How can a small helical protein grip a surface that mixes loop backbone, oily side chains and positive charges? Polar groups give up water when they are buried and need new partners, while nonpolar groups need a close fit. The target posing this problem is acylphosphatase from Methylococcales, and the binder is an 86-residue minibinder. All structures and binding effects here are computed, not measured in a laboratory.

Target sequence: MKQHLKIYISGHVQGVFFRVSTQKKANRFGITGWVRNCADGRVEIDASGEQTDMEEFINWCHQGPNSAQVSHVSTQPLPDAIASRHFKIH

Starting binder: EEEEEEDEEDAALAAADAKRPEGRALAAQFALAERSPEVRAIGLEEYRYLRRLRRAGRLSAWRRRHYRLYRRFFRRLRRRGIVPPD

The binder meets the target with its second, third and fourth helices. Each design is compared with the baseline, the best sequence so far.

Problem. Is I42M+E46T+H66N predicted to strengthen binding to the target?

Solution. No, predicted binding gets much weaker. In the starting binder, Ile42 rests against target Val20 and Ile89. Binder Glu46 hydrogen-bonds to the backbone of target Gly15, Val16 and Phe17 and pairs with Arg19, while binder His66 bonds to target Gly15 and Ser67. The new design has no reliable placement, and the loss cannot be assigned to any one replacement.

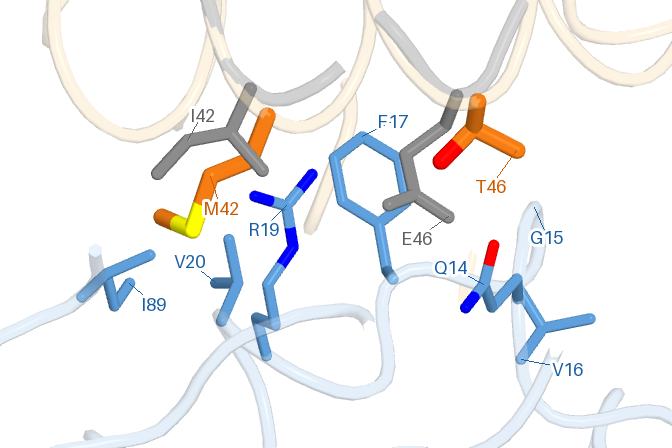
E46T and I42M overlaid on the earlier pose near target Gly15, Phe17, Arg19, Val20 and Ile89, with old side chains gray, new ones orange and target residues blue. Throughout, dashed lines are the polar contacts of just the one model drawn; the discussion ignores those that don't recur across predictions.

Problem. Is W62R expected to sacrifice binding strength?

Solution. No, predicted strength improves. Trp62, on the binder's fourth helix, only grazes target Asn66, Ser67 and Gln69. Arginine hydrogen-bonds to the Ser67 backbone and lies against Gln69, so a flexible donor seems to suit this polar loop better than a bulky ring. The gain comes even though binder Glu46, now leaning on target Phe17, loses its bonds to Gly15, Val16 and Arg19. W62R enters the baseline.

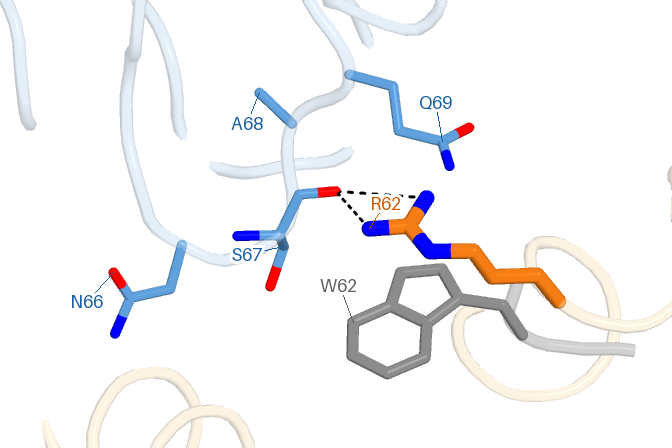
W62R beside target Asn66, Ser67, Ala68 and Gln69.

Problem. Is it true that E46K would leave predicted binding unaffected?

Solution. No, it would drop sharply. Glu46, on the binder's third helix, touches target Gly15 and Phe17 and bonds to the Phe17 backbone. With lysine, no dependable complex emerges. Lysine cannot accept hydrogen bonds from backbone NH groups, and its positive charge probably sits poorly near target Arg19.

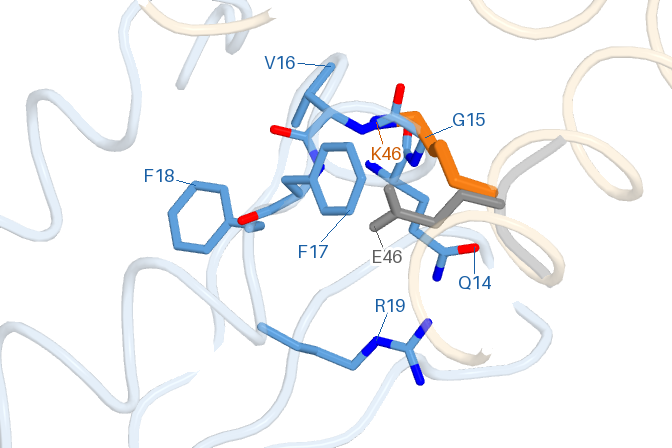
E46K overlaid on the earlier pose, with target Gln14 through Arg19.

Problem. Does E45Y strengthen the modelled binding?

Solution. No, modelled binding gets far weaker. Glu45, on the binder's third helix, forms a salt bridge with target Arg19, and the tyrosine design cannot be placed with confidence. Losing the charge pair is a likely cause, though the larger ring may also fit badly.

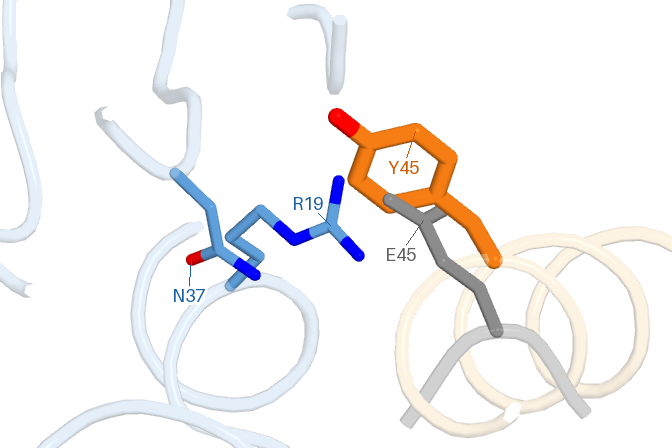
E45Y with target Arg19 and Asn37.

Problem. Does L50M sacrifice predicted binding strength?

Solution. Yes, a great deal of it. Leu50, on the binder's third helix, sits against target Gly15, and methionine does the same, so the contacts do not explain the loss. Perhaps branched leucine fits the bare glycine backbone more snugly than a flexible chain does.

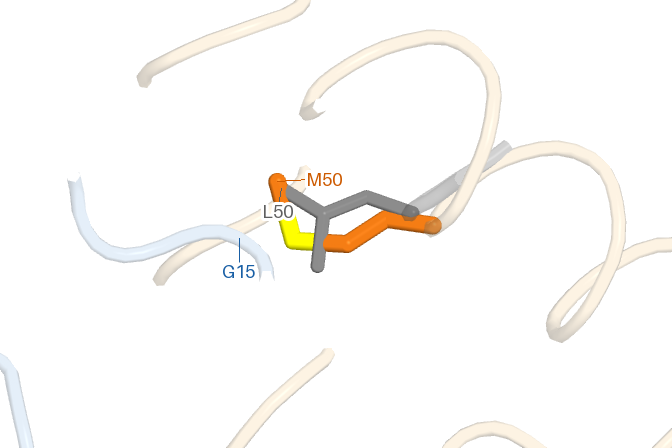
L50M next to target Gly15.

Problem. Would E46W leave the computed binding unchanged?

Solution. No, computed binding would fall steeply. Binder Glu46 holds the target's Phe17 backbone with a compact carboxylate, whereas the tryptophan design finds no convincing position. The ring offers no comparable hydrogen-bond acceptor and may well crowd the loop.

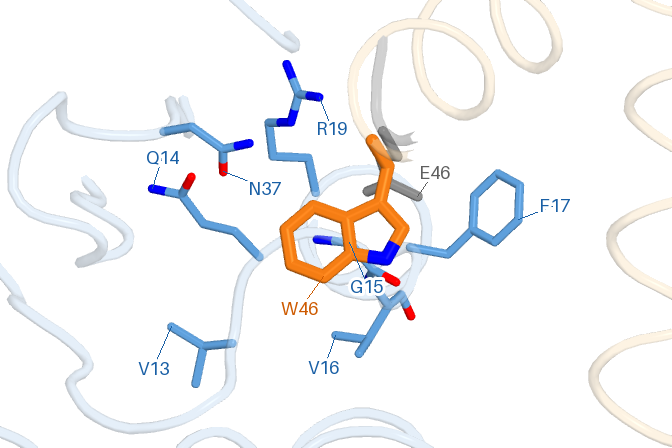
E46W overlaid on the earlier pose, with target Val13 through Phe17, Arg19 and Asn37.

Problem. Is E46M predicted to strengthen binding?

Solution. No, predicted binding gets much weaker. Methionine is near glutamate in size and could in principle keep the contact with target Gly15 and Phe17, yet the binder's placement becomes uncertain. This suggests that the position needs the carboxylate's chemistry as well as its shape.

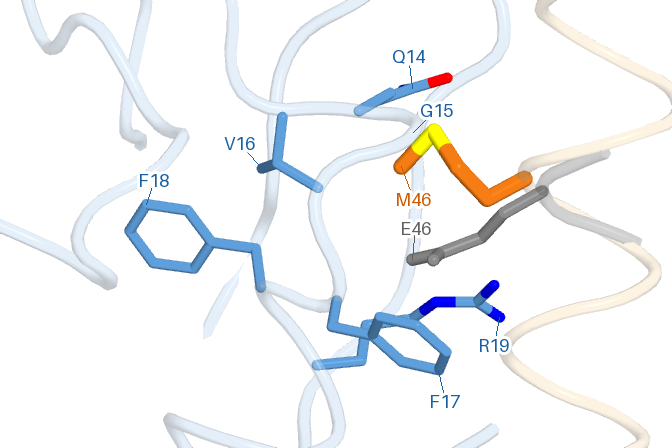
E46M overlaid on the earlier pose, beside target Gln14 through Arg19.

Problem. Does L32E cost the binder any predicted strength?

Solution. No, predicted strength improves. Leu32, on the binder's second helix, makes no lasting contact with the target. Glutamate there forms a salt bridge with Lys24 on the target's helix, apparently turning an idle nonpolar position into a useful charge pair. L32E joins W62R in the baseline.

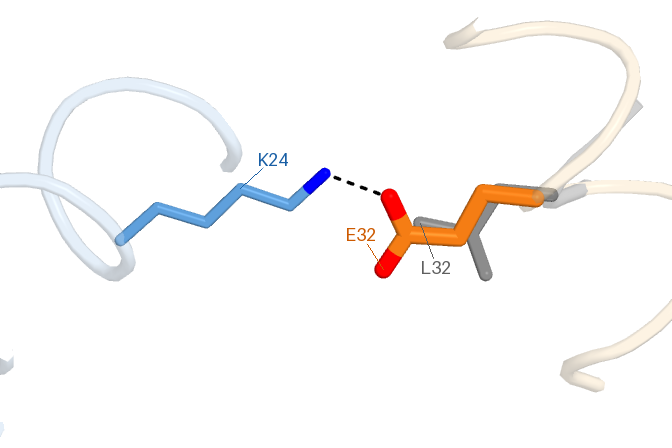
L32E with target Lys24.

Problem. Is it true that E46D would leave modelled binding unaffected?

Solution. No, it would drop. Aspartate keeps the contact with target Gly15 and the bond to the Phe17 backbone, and it adds a salt bridge with Arg19. However, it no longer packs against Phe17, and binder His66 trades its bond to target Gly15 for contact with Ser67. The charge seems to preserve the binding arrangement, while a chain one carbon shorter fits it less well.

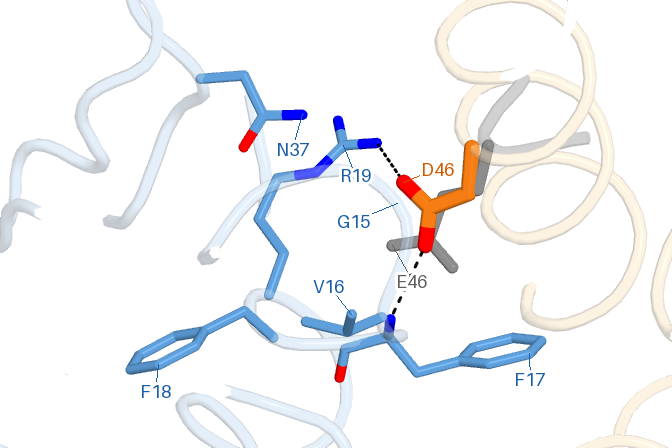
E46D among target Gly15 through Arg19 and Asn37.

Problem. Is Q29E expected to strengthen binding?

Solution. No, expected binding gets far weaker. Gln29, on the binder's second helix, lies against target Phe17 and hydrogen-bonds to Ser21. The glutamate design yields no trustworthy complex. The replacement keeps the shape but removes a hydrogen-bond donor and adds a charge, which may be poorly accommodated in this baseline.

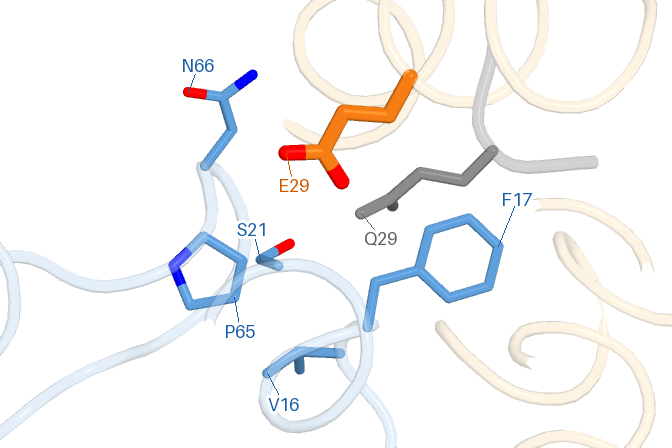
Q29E near target Val16, Phe17, Ser21, Pro65 and Asn66.

Problem. Does F30I sacrifice computed binding strength?

Solution. Yes, heavily. Phe30, on the binder's second helix, packs against target Phe17, which isoleucine hardly reaches. Binder Val39 and Ile42 gain contact with that ring while Glu46 loses it, and a bond to the target's Gly15 backbone passes from binder His66 to Glu46. These adjustments apparently cannot make up for the missing aromatic partner.

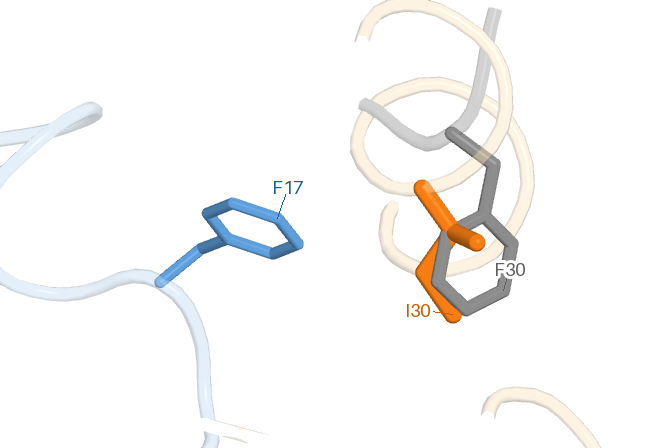
F30I beside target Phe17.

Problem. Would A25D leave predicted binding as it is?

Solution. No, predicted binding would drop sharply. Ala25, on the binder's second helix, nestles against target Asn66, and with aspartate the binder has no well-defined placement. A close contact that suits a methyl group may lack room for a carboxylate and the water around it.

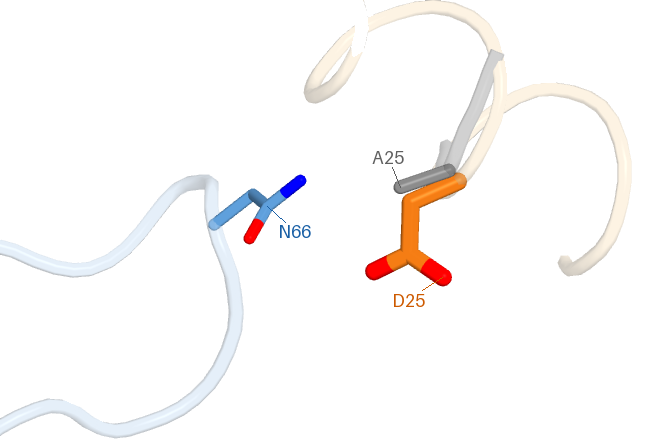
A25D overlaid on the earlier pose, next to target Asn66.

Problem. Does P21V+E46H+Y49R strengthen the modelled binding?

Solution. No, modelled binding gets much weaker. In the baseline, Pro21 only brushes target Asn66, Glu46 bonds to the target's Phe17 backbone, and Tyr49 covers target Gln14 and Gly15. The new design cannot be positioned reliably. Losing the carboxylate at binder position 46 fits the earlier results, but the other replacements may contribute too.

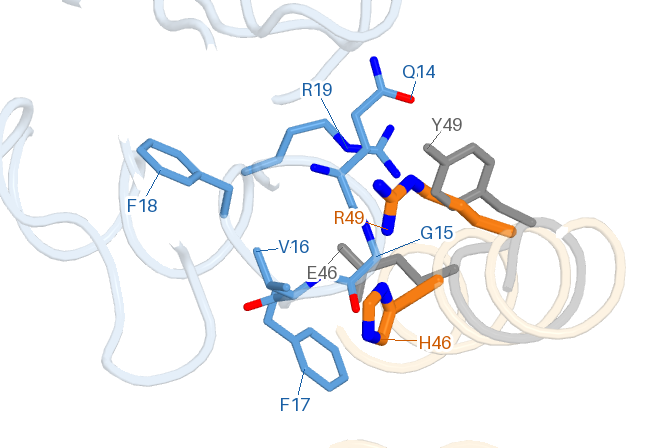
E46H and Y49R overlaid on the earlier pose, with target Gln14 through Arg19.

Problem. Is E45D+E46F+R62E predicted to sacrifice binding strength?

Solution. Yes, the predicted loss is large, and no credible complex emerges. The design shortens the acid that pairs with target Arg19, removes the carboxylate that bonds to the Phe17 backbone, and swaps the donor to the Ser67 backbone for an acceptor. Each could hurt, and their shares cannot be separated.

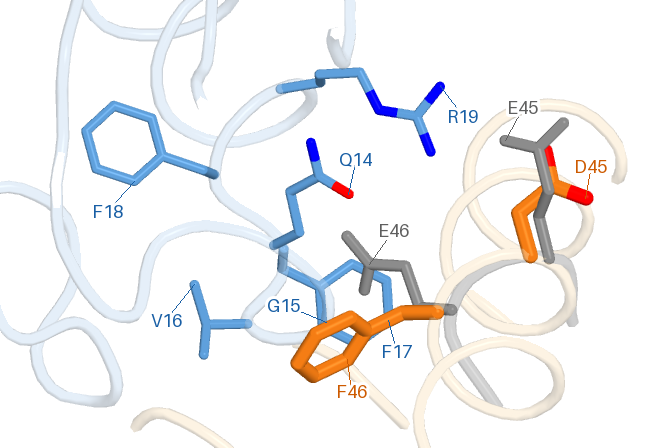
E46F and E45D overlaid on the earlier pose, with target Gln14 through Arg19.

Problem. Is it true that Q29E+E32Q+E46A would leave computed binding unaffected?

Solution. No, it would fall steeply, with the binder's position left in doubt. Besides altering the residue that bonds to target Ser21, the design neutralizes the partner of Lys24 and removes the side chain that holds the Phe17 backbone. No single replacement can be blamed.

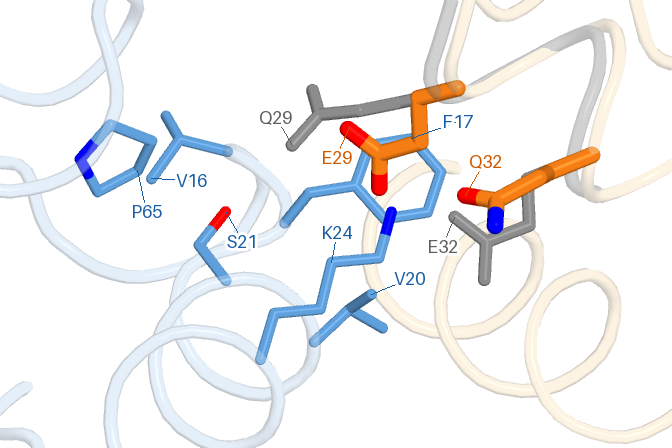
Q29E and E32Q overlaid on the earlier pose, near target Phe17, Val20, Ser21 and Lys24.

Problem. Is E46M predicted to strengthen binding now that the baseline carries L32E?

Solution. No, predicted binding again gets far weaker, and the placement is again unreliable. The added charge pair with target Lys24 evidently does not compensate for replacing binder Glu46 and its bond to the target's Phe17 backbone.

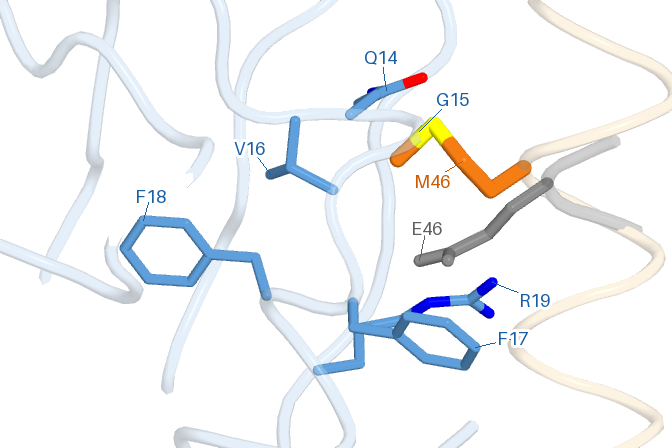
E46M overlaid on the earlier pose, near target Gly15, Val16, Phe17 and Arg19.

Problem. Does Q29E+R63Q+Y70F sacrifice predicted binding strength?

Solution. No, predicted strength improves. Binder Glu29 keeps the contact with target Phe17 and exchanges the Ser21 hydrogen bond for a salt bridge with Lys24. On the fourth helix, Gln63 still touches target His12 but lacks arginine's bond to the Gln14 backbone. Binder Phe70 lies against target Gly15 and Phe17, without tyrosine's bond to the Gly15 backbone. Binder His66 also loses its bond to that backbone while Glu46 gains one, and binder Leu26 gains contact with target Val16 and Ser67.

Since Q29E alone is strongly unfavorable, its effect appears to depend on its companions, and the credit belongs to the combination. All three replacements enter the baseline.

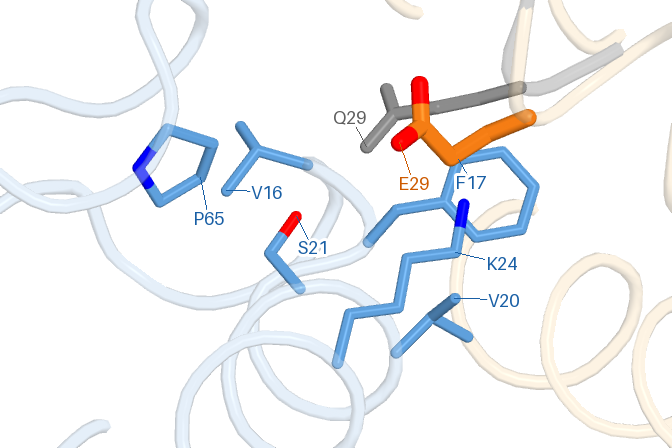
Q29E with target Val16, Phe17, Val20, Ser21, Lys24 and Pro65.

This design, Q29E+L32E+W62R+R63Q+Y70F relative to the start, is the best overall. It is predicted to bind far better than the starting binder, with a confidently modelled interface.

Final binder: EEEEEEDEEDAALAAADAKRPEGRALAAEFAEAERSPEVRAIGLEEYRYLRRLRRAGRLSARQRRHYRLFRRFFRRLRRRGIVPPD

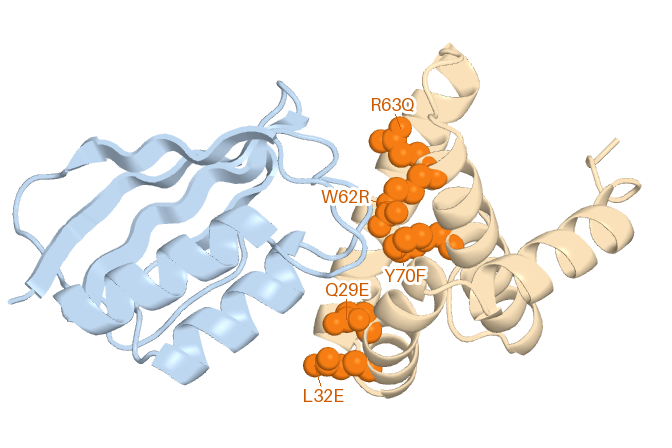
The whole final complex, with the target pale blue, the binder pale orange and the side chains that differ from the start as orange spheres.

What does this target want from a binder? The predictions favor, above all, glutamate at binder position 46, which in the final model bonds to the backbone of target Gly15 and Phe17 and pairs with Arg19. Aspartate is a poorer substitute, and every design without an acid there fares far worse. Acids also suit the target's positive charges, with binder Glu45 facing Arg19 and Glu32 facing Lys24. Binder Glu29 reaches Lys24 too, but is favored only alongside Gln63 and Phe70.

Around these charges, the predictions favor a close nonpolar fit: the ring of binder Phe30 against target Phe17, Leu50 against Gly15, and small Ala25 against Asn66. Binder Leu26, Ile42, Tyr49 and Phe70 add to the packing, though none is tested alone. At binder position 62, arginine is preferred to tryptophan and can donate a hydrogen bond to the target's Asn66–Ser67 backbone.

The predictions argue against giving up the acid at binder position 45 or 46, shrinking Phe30 to isoleucine, placing aspartate at position 25, and assuming that a mild-looking replacement such as L50M or a lone Q29E is harmless.